# Editing a minibinder against PaaJ

Our target was the phenylacetate-CoA oxygenase subunit PaaJ, from Actinomycetota.

Target sequence: MGSGRPRCRPRRSGRMSTITVDTTLLRDAALGAVATVDDPEIPGVSIVDLGLLETVTATVDGRVAIGLIPTFSGCPALAMIAADVEAAVAALPEVEEVTVEWLRSPVWTIERVTEDARRTMATDLTLAVRVDSNPTPCPRCGSPTEEKSEFGSSRCRAVHRCGSCLEVIEVMRDR

Starting minibinder, our first reference: RKFKIRFNYEYFTIELEIKRGKIKIEIYPNEGFDDKKFSDSELKFLKEELKELKKFGKKYIKKLKKQ

Every structure and every effect of an edit here came from computational prediction, not from measurement.

## The first strand and its neighbors

We began with K4→H and N8→H in the binder's first strand, plus E10→D in the following loop. Predicted affinity was far lower. In the reference, K4 and N8 had paired backbone to backbone with the target's strand, while E10 lay against target R104. The mutant could not be placed reliably, so we could not tell which loss mattered.

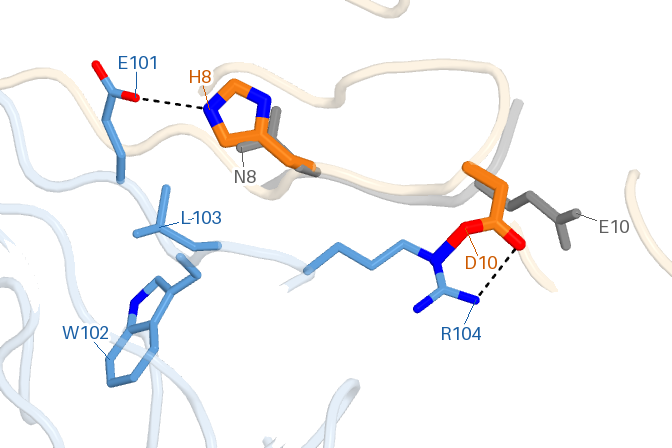
N8→H and E10→D near target E101, W102 and R104, with old side chains gray, new ones orange and target residues blue. These views use one predicted model apiece and draw its polar contacts as dashes; the text goes by what most predictions agree on, which may be fewer bonds.

The second mutant combined K2→L and R6→V in the strand with F56→I in the helix, and predicted binding was weaker. K2 and R6 had formed salt bridges with target E97 and E101, respectively. Their uncharged replacements still touched those glutamates but offered no opposite charge, a plausible cost. Position 56 also traded target A83 for P76.

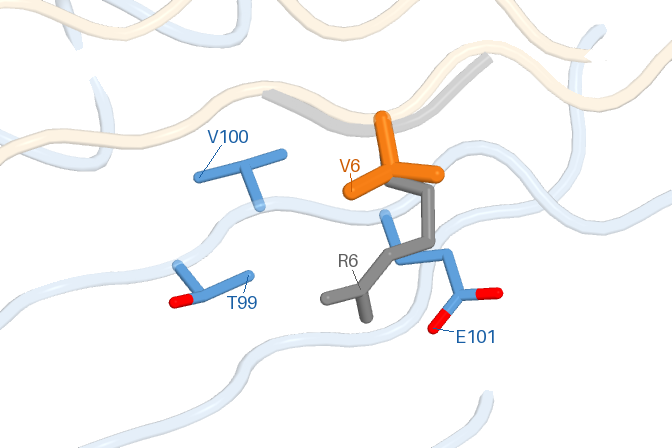
R6→V beside target T99, V100 and E101.

F3→L, with L46→I and E49→Q in the helix, was predicted to diminish binding. The F3 ring had covered A82, A83 and E86 on the target's helix. The smaller leucine lost A82, and backbone pairing frayed at binder K2 and K4. Q49 gained a hydrogen bond to the backbone of target C75, apparently too little compensation, while position 46 made no lasting contact.

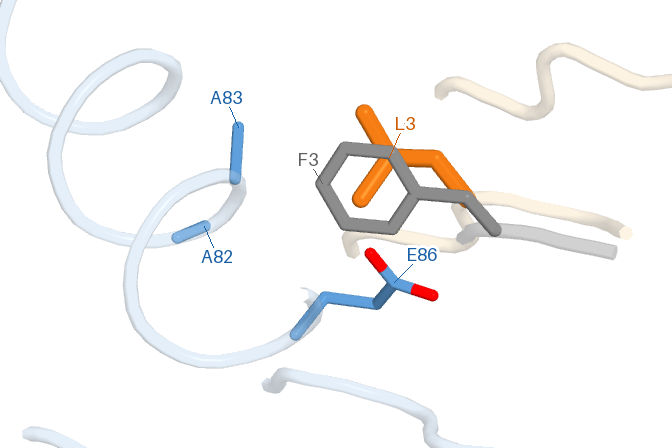
F3→L near target A82, A83 and E86, with the old binder laid onto the new pose.

Next came F3→W, F7→L and E10→D, and predicted affinity decreased sharply. F7 had rested against target L78, A79 and W102, a hydrophobic patch well suited to a phenyl ring. Enlarging one ring and removing the other may have spoiled the fit, but there was no dependable pose to check.

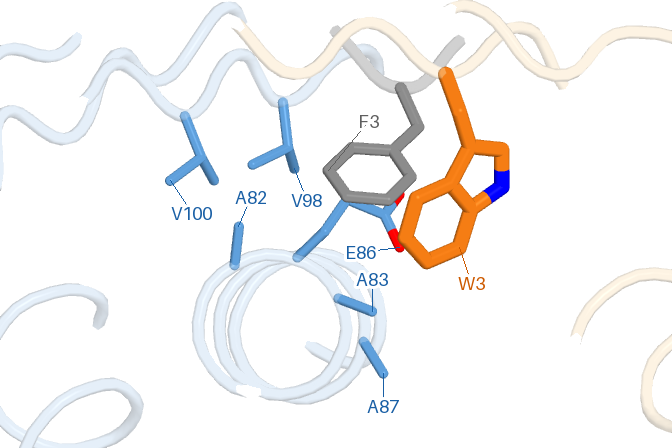
F3→W among target A82, A83, E86 and V98.

The mutant carrying F3→I, K4→V and F7→I had much weaker predicted binding and no clear placement. Branched residues like these generally suit strands, but that tendency apparently could not replace the reach of the rings toward the target's helix.

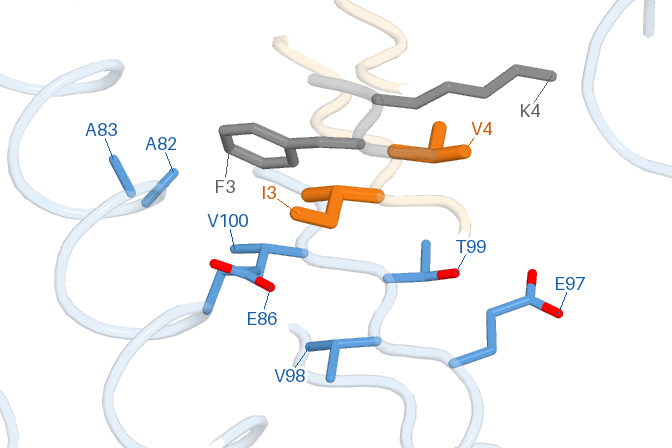
K4→V and F3→I near target A82, E86 and T99.

Together, F3→S, R6→K and the helix edit Y60→K were predicted to be very harmful. S3 hydrogen-bonded to target E86 and K60 formed a salt bridge with it, but neither covered the target alanines as the rings had. K6 kept its backbone pairing yet lost the salt bridge to target E101, and E10 left target R104. The new polar contacts seemed a poor exchange.

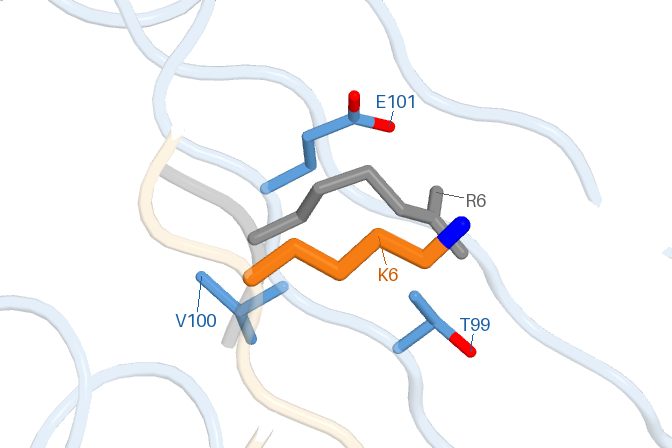
R6→K alongside target T99, V100 and E101.

With R1→M, R6→H and N8→D, predicted affinity was again far lower. The arginines had formed salt bridges with target E86 and E101, and N8 had hydrogen-bonded to that same E101. No reliable pose emerged, but removing positive charges and adding a negative one probably suited this acidic surface badly.

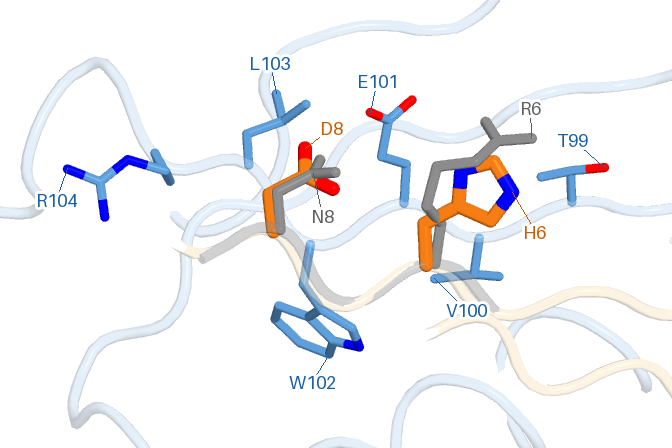
R6→H and N8→D near target E101, W102 and R104, overlaid on the reference pose.

F3→V, R6→P and F7→Y were predicted to diminish binding greatly. The backbone of R6 had paired with target V100 and W102, and proline lacks the amide hydrogen that such pairing uses. That made it a suspect, although both rings also changed and the mutant's placement was uncertain.

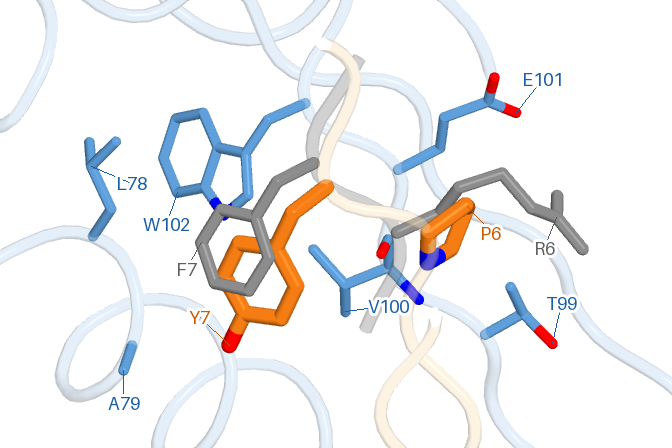
F7→Y and R6→P near target L78, V100 and W102, overlaid on the reference pose.

Then came K4→T, N8→I and the helix edit K63→R, and predicted affinity increased. T4 preserved the backbone bonds to target V98 and V100. I8 kept the pairing with target W102 but gave up asparagine's contacts with target E101 and R104, while R63 only grazed target D84. The contacts did not explain the gain; perhaps threonine and isoleucine steadied the strand. This mutant became the reference.

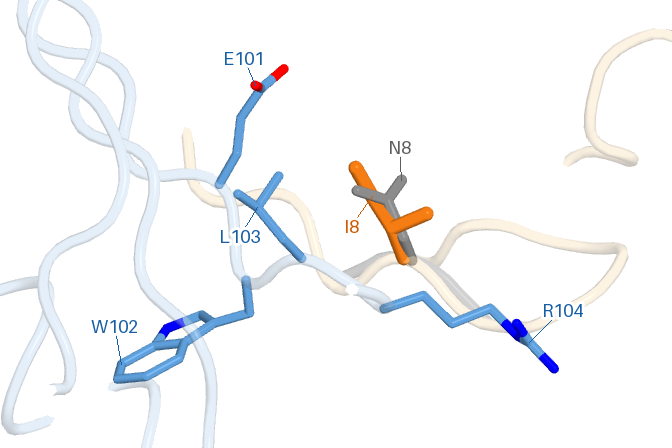
N8→I beside target E101, W102, L103 and R104.

From there, T4→R, I8→N and the loop edit R20→K gave weaker predicted binding. Yet R4 added a salt bridge to target E97, N8 recovered its hydrogen bond to target E101, and position 20 stayed out of steady contact. This fitted the idea that strand preference at 4 and 8 counted for more than extra polar contacts.

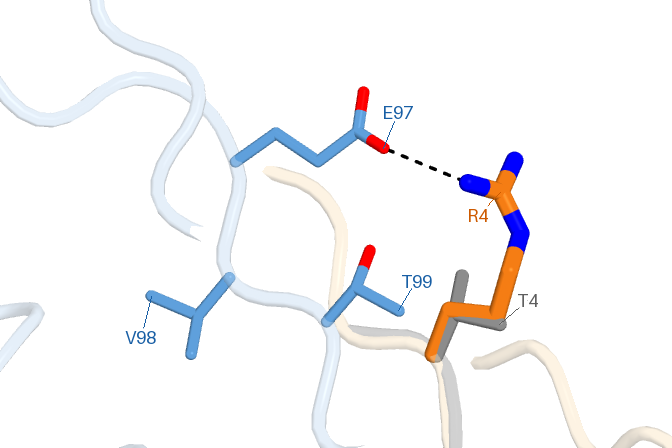
T4→R next to target E97, V98 and T99.

## The N-terminus, the helix and the aromatic contacts

R1→H, F3→R and L53→F were predicted to be strongly harmful. R1 had paired with target E86, and L53, in the binder's helix, had touched target C75. With no trustworthy pose, we could only suspect that a charged arginine fitted poorly over the target alanines that F3 had covered.

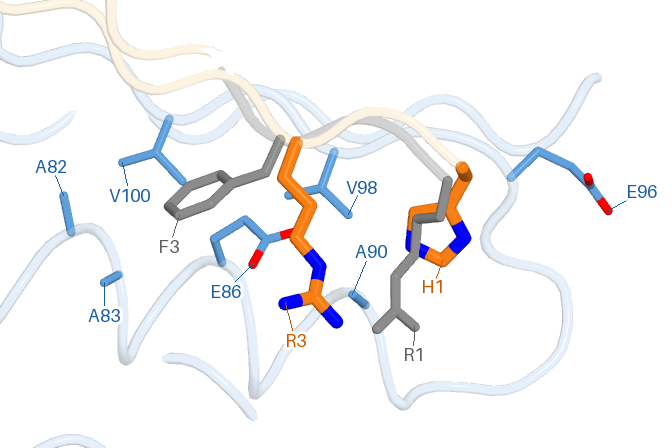
F3→R and R1→H near target A82, A83, E86 and A90.

For R1→W, I8→M and E49→F, predicted affinity was lower. W1 spread across target A90 and V95 through V98, but exchanged the salt bridge to target E86 for a hydrogen bond. M8 reached target L103, while F49 lost glutamate's hydrogen bond to the backbone of target C75. Binder I5 and F7 also slipped off target A79, suggesting that the added bulk disturbed existing packing.

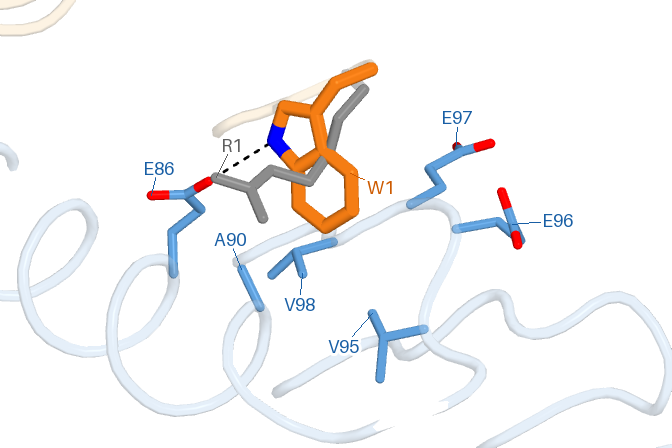
R1→W against target E86, A90 and V95 through V98.

Predicted binding was far weaker with F3→Y, F7→H and E49→N. Both strand positions stayed aromatic but became more polar, which may have suited their largely nonpolar partners poorly. E49's contact with target C75 was also at stake, and the mutant had no convincing pose to separate these effects.

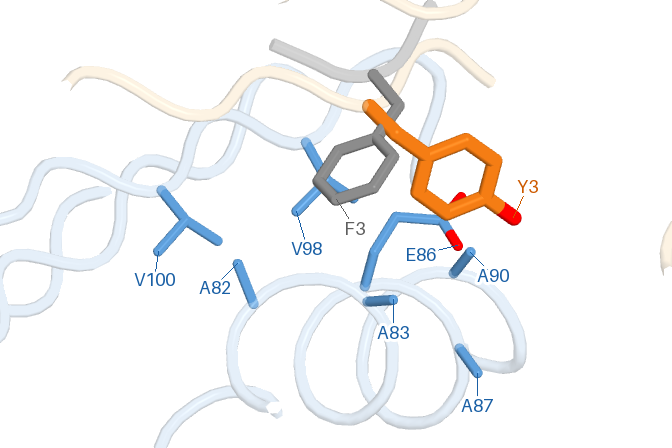
F3→Y near target A82, A83 and E86, overlaid on the reference pose.

The loop edit F38→Y, with L50→K and L64→K in the helix, was predicted to boost binding. None of the old residues had held steady contact with the target. K64 now formed a salt bridge with target E86, and R1 gained a hydrogen bond to the backbone of target A90. The new charge pair was a likely contributor, though Y38 and K50 could have acted indirectly. We carried all three edits forward as the reference.

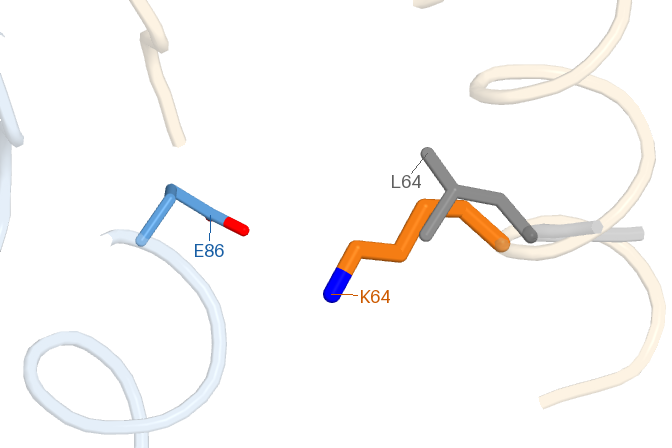
L64→K beside target E86.

R1→G, Y9→F and K47→E were predicted to be harmless, leaving affinity about unchanged. Glycine gave up R1's hydrogen bonds to the backbone of target A90 and V95, which suggested they were dispensable here. Loop position 9 only brushed the target with either ring, and helix position 47 had no lasting contact. We kept the existing reference.

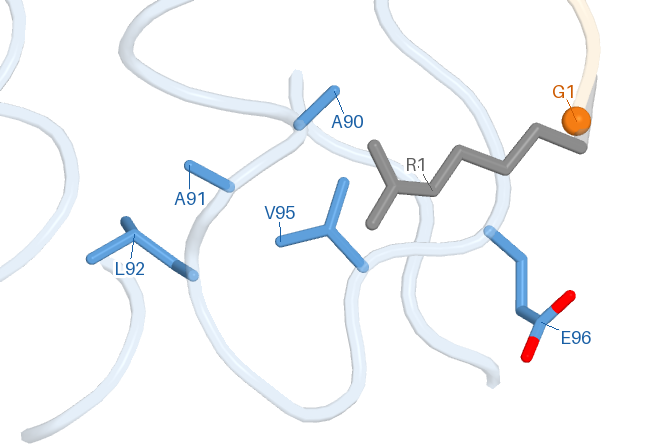
R1→G near target A90, V95 and E96.

With F7→N, F45→Y and E49→D, predicted affinity decreased steeply. F7 had lain against target L78 and W102, while in the helix F45 leaned on target R175 and E49 formed a salt bridge with it. A small polar residue at 7 and a shorter acid at 49 might have weakened both sites, but no reliable placement showed this.

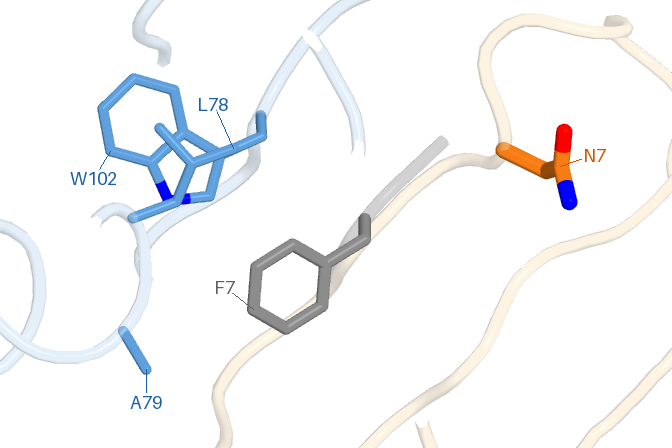
F7→N near target L78, A79 and W102, overlaid on the reference pose.

## The whole interface

The best design carried K4→T, N8→I, F38→Y, L50→K, K63→R and L64→K, and its predicted affinity was far higher than that of the starting minibinder.

Final sequence: RKFTIRFIYEYFTIELEIKRGKIKIEIYPNEGFDDKKYSDSELKFLKEEKKELKKFGKKYIKRKKKQ

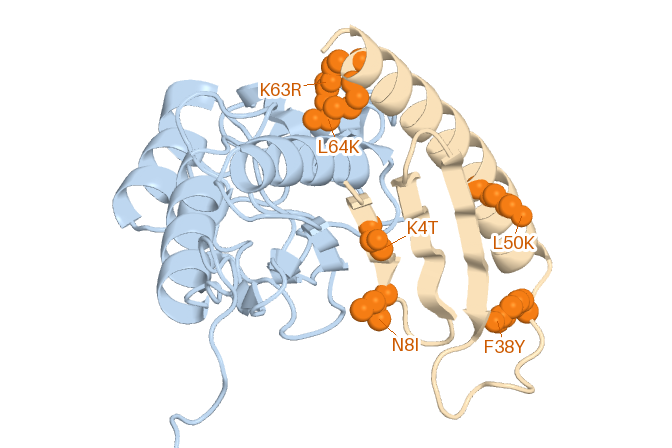
The final complex, with the target pale blue, the binder pale orange and side chains that differ from the start as orange spheres.

So what did this target want? The predictions favored a binder strand whose positions 2, 4, 6 and 8 paired with the target backbone from E96 to W102. They favored branched threonine and isoleucine at 4 and 8, with positive K2 and R6 facing target E97 and E101. Phenylalanine was preferred at 3 and 7: every mutant that replaced either had lower predicted affinity, although no edit was tested alone.

On the binder's helix, the favored design set F56 against target A79 and A83, Y60 and K64 toward target E86, and F45 and E49 beside target R175. Position 1 appeared to tolerate glycine once K64 was present. The predictions argued against proline in the strand, against stripping its positive charges at 2 and 6, and against trading its phenyl rings for aliphatic, bulkier or more polar side chains.